A nanobody against the strands and loops of ribosomal protein uS11

An exposed β-sheet poses a mixed chemical problem: a binder must cover aromatic and aliphatic side chains while replacing the water that satisfies neighbouring hydroxyls and backbone groups. The site considered here, on the bacterial small ribosomal subunit protein uS11, is such a surface, bordered by lysine-bearing loops and helices. All structures and binding outcomes below are computed predictions, not measurements.

Target sequence: MTDKAQKSKLGKVYISASFNNTLVTVTNDKGDAISWGSSGSVGFKGTRKSTPFAATTAVEKVIKKAKENGVEEVEIYVKGPGPGRDAALRAIRASGVRISQIADVTPMPHNGPRPKKKRRV

Starting nanobody: QWQLVESGGGLVQAGGSLRLSCTASGFSFSRLLMGWYRQTAGNEREWVAFIQAIGDTEYADSVKGRFTISRDNAKNTVYLQMNSLKPEDTAVYYCAAIGMRNRVNNQYWGQGTPVTVSS

The predicted pose of the binder on its target:
Amino acid sequence: MTDKAQKSKLGKVYISASFNNTLVTVTNDKGDAISWGSSGSVGFKGTRKSTPFAATTAVEKVIKKAKENGVEEVEIYVKGPGPGRDAALRAIRASGVRISQIADVTPMPHNGPRPKKKRRV
Amino acid sequence: QWQLVESGGGLVQAGGSLRLSCTASGFSFSRLLMGWYRQTAGNEREWVAFIQAIGDTEYADSVKGRFTISRDNAKNTVYLQMNSLKPEDTAVYYCAAIGMRNRVNNQYWGQGTPVTVSS
């Protein structure tokens, strides 16, 4: 049976917070994408794309559409140390959806290529 | 290994049309969010259009009514039909894909295809 006729109250929120952009995607519990947004897709440019305000704006867009599609509760997967990380999480909390889990999925070790940093030049 | 390969760029007069293509491999294409960005020298990449796996489309204000994004899942290909081109549309156009892998939403890029619109 296809899932086209069934909206899911459970969703998954994916946040990738880089220094240049905050990318937010919401899926249903089966992994089908139902909304997306980024700092750039809501009109921010340059270093402003990495600001907490840009991340908040992107989350508000994404969560509004997710709620229109029936999402009431989410698990959150967050990656990266970008400045929009905490703002994105706060915006999700402020949206009124319930949060059942927050998991940091930032890959380790992020320091693996240190020999190629400036200190070797 | 994944790959996004753009084609269809070139030189065109203002008012003209071009159709860009992007073929994806190494992905489950039918579930990808696909899109186009563009970049002029000295500037960051600018979003142009996205198409969701289910076909919903979205456009930057600067291209609405002139550009159309579409997809052909049988060919693993996304298209950008660019009509009524203006000199300010001159840029390198990049195919982009958003997919979820290992609980991370990643944005993937092609190599770019240059478009020049002469006045």

Residues are numbered sequentially along each chain, not by an antibody scheme. Initially, binder L33, W47, F50 and I98 surround target W36, while CDR3 lies across the sheet. Binder R31, E44 and E58 form salt bridges with target D32, K49 and K61, respectively. Each round mutates the current lead and is judged against it.

In round 1, N105H in CDR3 reduces predicted binding, and the starting design remains the lead. The asparagine hydrogen-bonds to the backbone of target Y14 and L23, and also to S16 and T25. The histidine cannot be placed reliably, so a poor fit of its larger ring is only an inference.

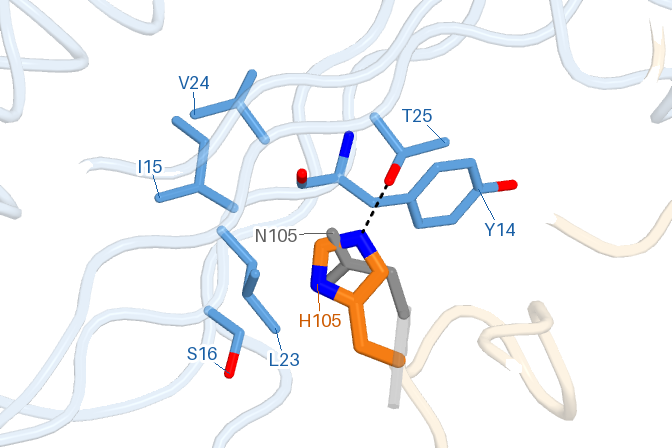
N105H beside target Y14, S16, L23 and T25, with the old side chain gray, the new one orange and target residues blue. Here and below, any dashes link polar atoms that lie close in one sampled model; the text counts only contacts that most of the models share.

Round 2 introduces Q52S in CDR2, and predicted affinity increases greatly, making this the current lead. Glutamine only grazes target I34 and K65, and serine is similarly peripheral to A33 and I34. The gain appears next door, where binder A53 settles against target D32 and A33 and forms a backbone-to-backbone hydrogen bond with the latter. The shorter side chain probably lets the loop approach more closely.

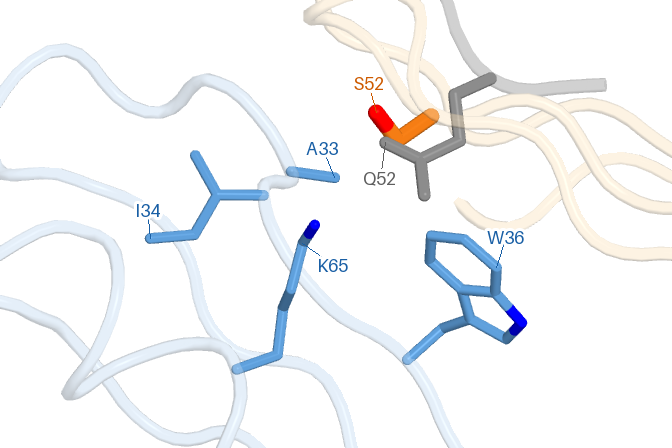
Q52S with target A33, I34, W36 and K65.

With L33I in CDR1, round 3 leaves predicted binding essentially unchanged. Isoleucine retains the contacts with target A33 and W36 and adds S35, while binder R31 reaches target G31. These additions bring no evident benefit, and leucine stays.

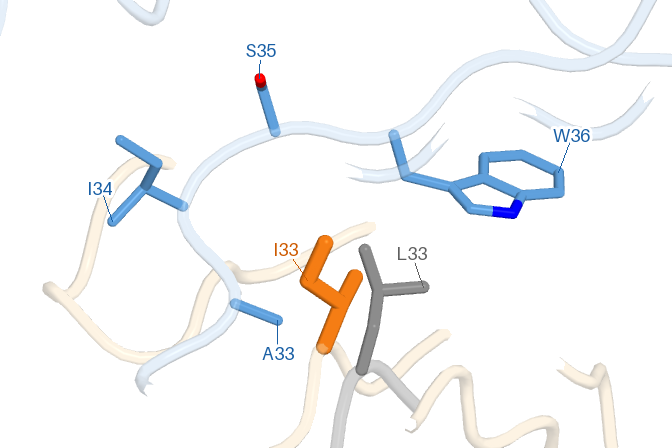
L33I with target A33, I34, S35 and W36.

The N105V variant of round 4 is expected to be a much weaker binder and is discarded. Valine touches target Y14 and S16 but makes none of asparagine's hydrogen bonds, plausibly leaving polar groups covered without partners. Binder E44 also loses its bond to the backbone of target G46.

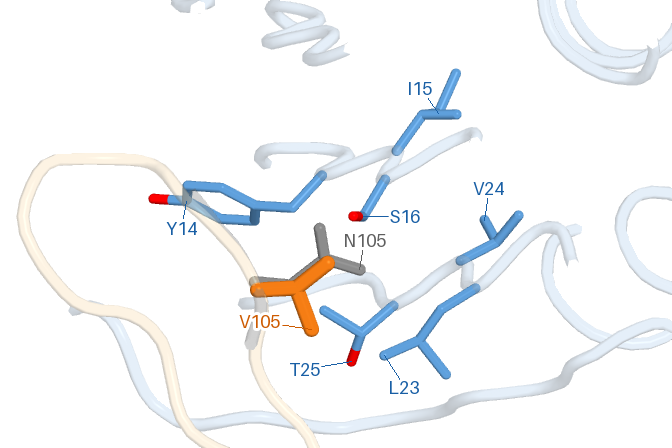
N105V with target Y14, S16, L23 and T25.

Round 5 tests V104W in CDR3, which is far inferior by the score and is dropped. Tryptophan keeps valine's contacts with target K79 and V105 and adds V78. However, binder R103 loses target V105, and binder N105 loses its hydrogen bonds to target S16. The bulky indole seems to fit only by disturbing its neighbours.

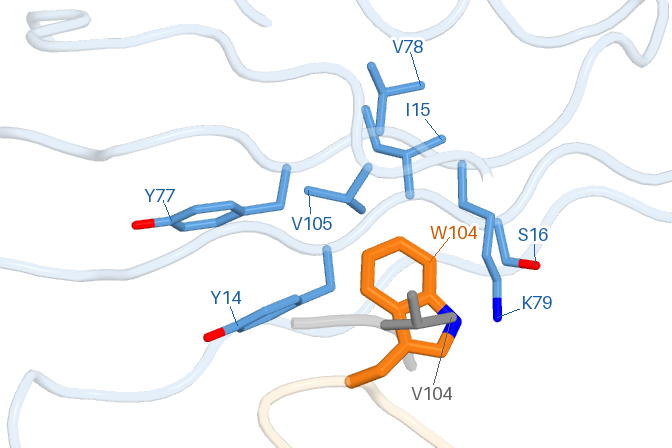
V104W with target S16, V78, K79 and V105.

For L33V, in round 6, predicted affinity decreases, so the lead stands. Valine still meets target A33 and W36. Being a carbon smaller, it may fill the space less well, although the contacts alone do not show this.

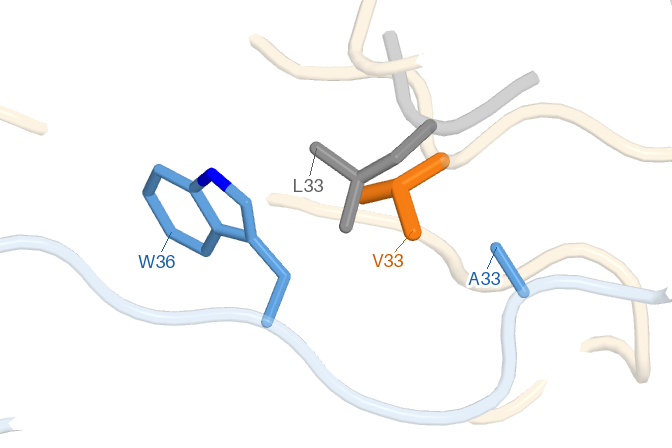
L33V with target A33 and W36.

Round 7 brings N105L, which sharply reduces predicted binding and is not kept. Leucine resembles asparagine in size and lies against target Y14, S16, L23 and T25, but the original hydrogen bonds give way to a backbone bond with target K79. Binder A53 also loses its packing against target D32 and A33, as does binder M100 against T25. Shape without the amide appears insufficient.

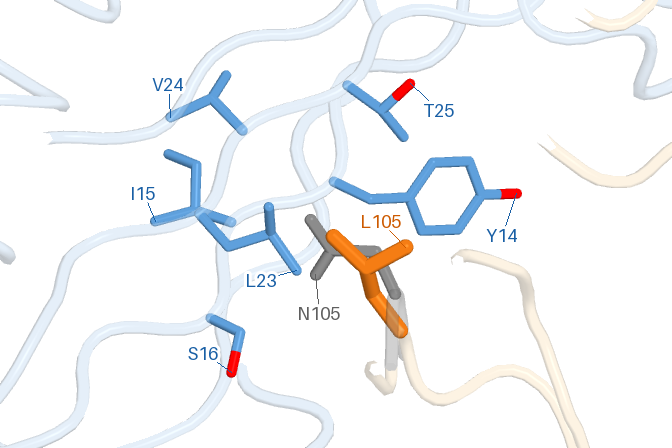
N105L with target Y14, S16, L23 and T25.

In round 8, the CDR3 mutation R103G is inferior by the score, and arginine is retained. Arginine rests against target Y77 and V105, which glycine scarcely reaches. A new contact between binder M100 and target A33 apparently cannot offset the lost surface or the added flexibility.

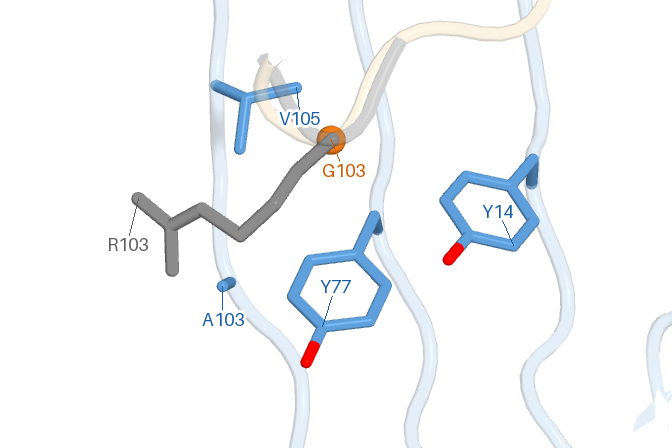
R103G with target Y14, Y77, A103 and V105.

Round 9 makes G99V, also in CDR3; predicted binding is improved, and the mutation joins Q52S in the current lead. Neither residue has a persistent target contact, so the interface offers no direct explanation. Valine may restrict the loop to conformations suited to binding.

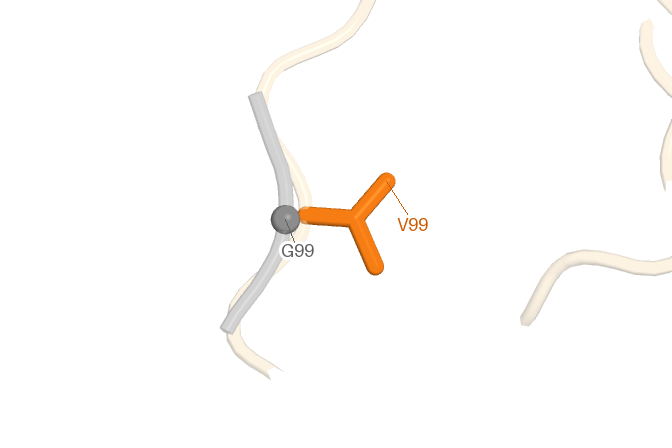
G99V, with no target residue close enough to be drawn.

With N105Q in round 10, predicted affinity decreases steeply, and the lead is unaltered. Glutamine preserves the amide and bonds to target S16 and T25, but misses the backbone of Y14 and L23, while its own backbone bonds to target K79. Binder V104 exchanges target K79 for V105, and binder R103 and S52 lose target V105 and I34, respectively. The extra methylene probably misaligns the network.

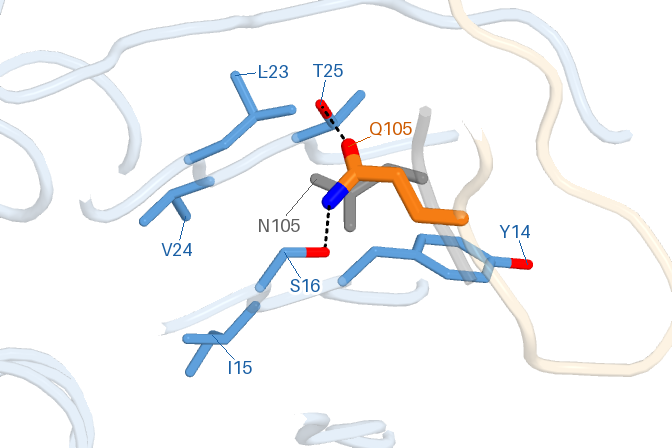
N105Q with target Y14, S16, L23 and T25.

Round 11 places R31H in CDR1 and is about level by the score. Arginine forms a salt bridge with target D32 and a hydrogen bond to the backbone of K30. Histidine instead lies against target G31 and D32 and hydrogen-bonds to D32, keeping the backbone pairing with A33. The exchange appears even, and arginine remains.

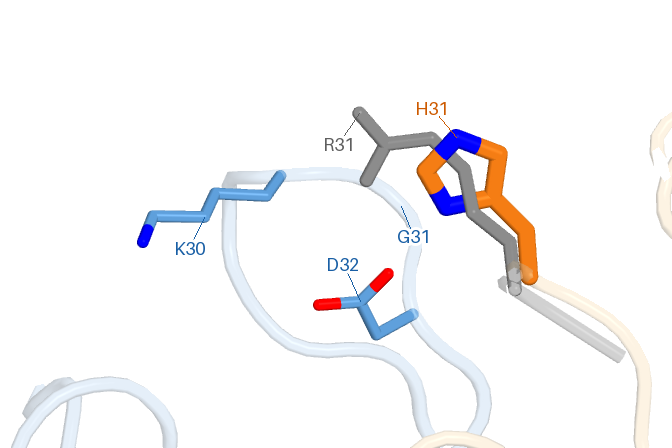
R31H with target K30, G31 and D32.

F50Y, the CDR2 mutation of round 12, is expected to give a weaker binder and is set aside. Both rings contact target W36, leaving the difference unexplained. One possibility is that the added hydroxyl sheds water without finding a partner.

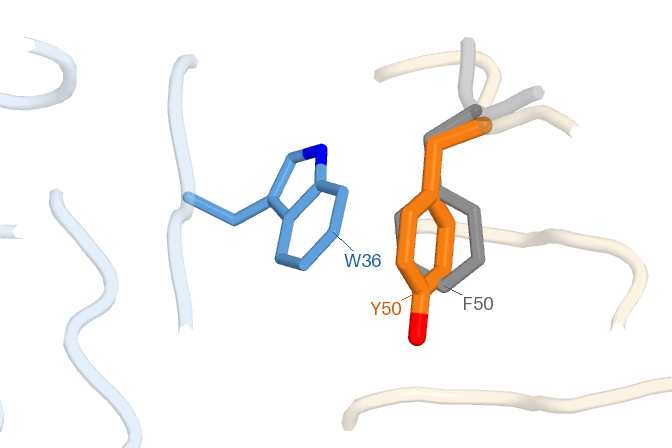
F50Y with target W36.

Round 13 repeats L33V, now alongside G99V, and predicted binding is again reduced. The target partners are still A33 and W36. Leucine is kept, and the repeated result suggests that its extra bulk matters in either background.

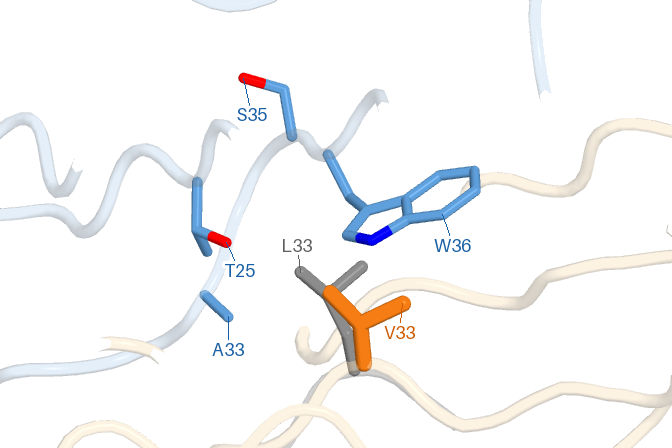
L33V with target T25, A33, S35 and W36.

In round 14, A53T in CDR2 is far inferior by the score and is rejected. Alanine fits against target D32 and A33 and pairs with A33 backbone to backbone, whereas threonine offers only a side-chain bond to that backbone. Binder R31 also loses its pairing with target A33, and binder S52 and I54 lose target I34. The branched side chain probably pushes both binder loops away.

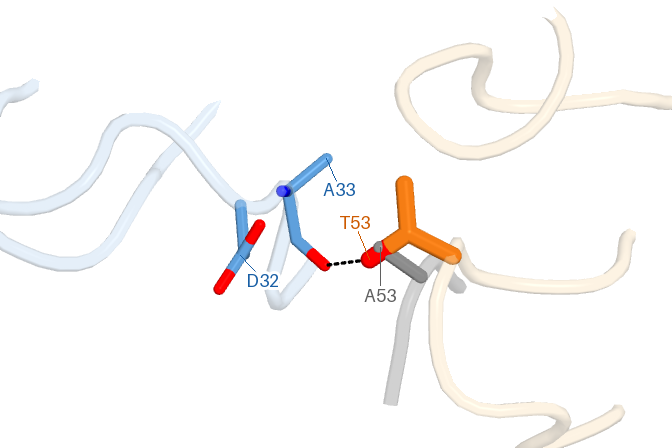
A53T with target D32 and A33.

Round 15 introduces L32A in CDR1; predicted affinity increases, and the variant becomes the current lead. Both residues merely brush target A33, but adjacent binder R31 gains close contact with target D32. Removing bulk may let that arginine settle more snugly.

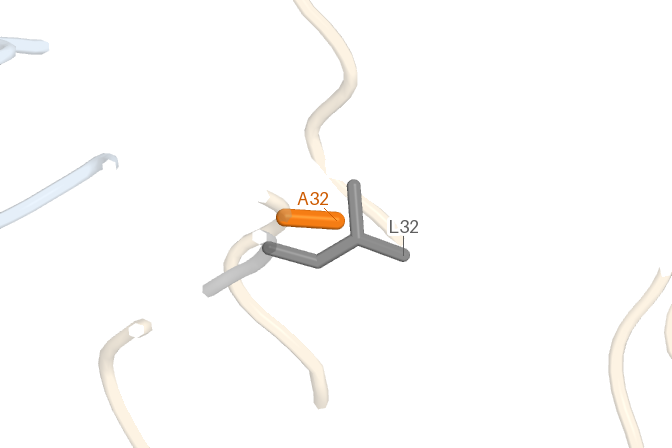
L32A, with no target residue near enough to be drawn.

L33Y, in round 16, is expected to be a weaker binder and is not adopted. Tyrosine adds target I34 and S35 to leucine's contacts, and binder W47 and F50 gain interactions with target S41. However, binder W47 loses its packing with target W36, binder E58 its hydrogen bond to that residue, and binder N105 its packing with target T25. The ring appears to crowd the existing cluster.

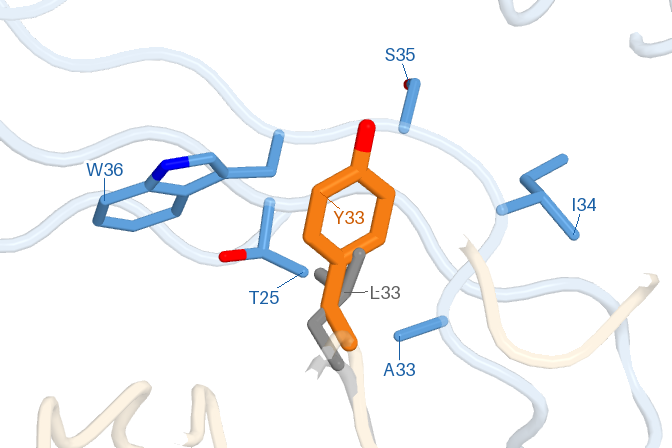
L33Y with target T25, A33, I34, S35 and W36.

The best design overall carries L32A, Q52S and G99V. It is far superior to the start by the score, and its interface is predicted with confidence.

Final nanobody: QWQLVESGGGLVQAGGSLRLSCTASGFSFSRALMGWYRQTAGNEREWVAFISAIGDTEYADSVKGRFTISRDNAKNTVYLQMNSLKPEDTAVYYCAAIVMRNRVNNQYWGQGTPVTVSS

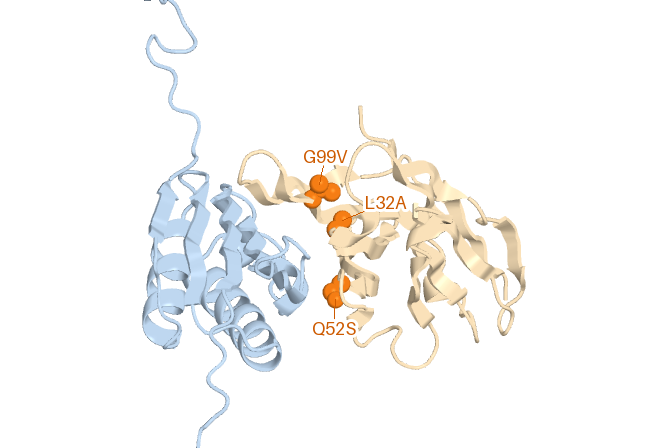
The final complex, with the target pale blue, the binder pale orange and the side chains at L32A, Q52S and G99V as orange spheres.

On the target's sheet, the predictions favor asparagine at binder position 105, whose short amide reaches both backbone groups and hydroxyls; histidine, valine, leucine and even glutamine fall short. Binder M100, R103 and V104 cover the surrounding surface, with glycine disfavored at 103 and tryptophan at 104. Target W36 is best served by a nonpolar enclosure of binder L33, W47, F50 and I98. Position 33 accepts leucine or isoleucine but fares worse with valine or tyrosine, and position 50 prefers phenylalanine to tyrosine.

Near target D32 and A33, the predictions favor close backbone pairing, with small side chains at binder positions 32, 52 and 53 and either arginine or histidine at 31. Binder E44, D56 and E58 complement target K49, K65 and K61, although no mutation tests them. Valine is preferred to glycine at binder position 99, perhaps for loop stability. The substitutions to avoid most are those that gain local contacts at the expense of existing hydrogen bonds, while the predicted gains come from residues that have little target contact themselves and seem to position their neighbours.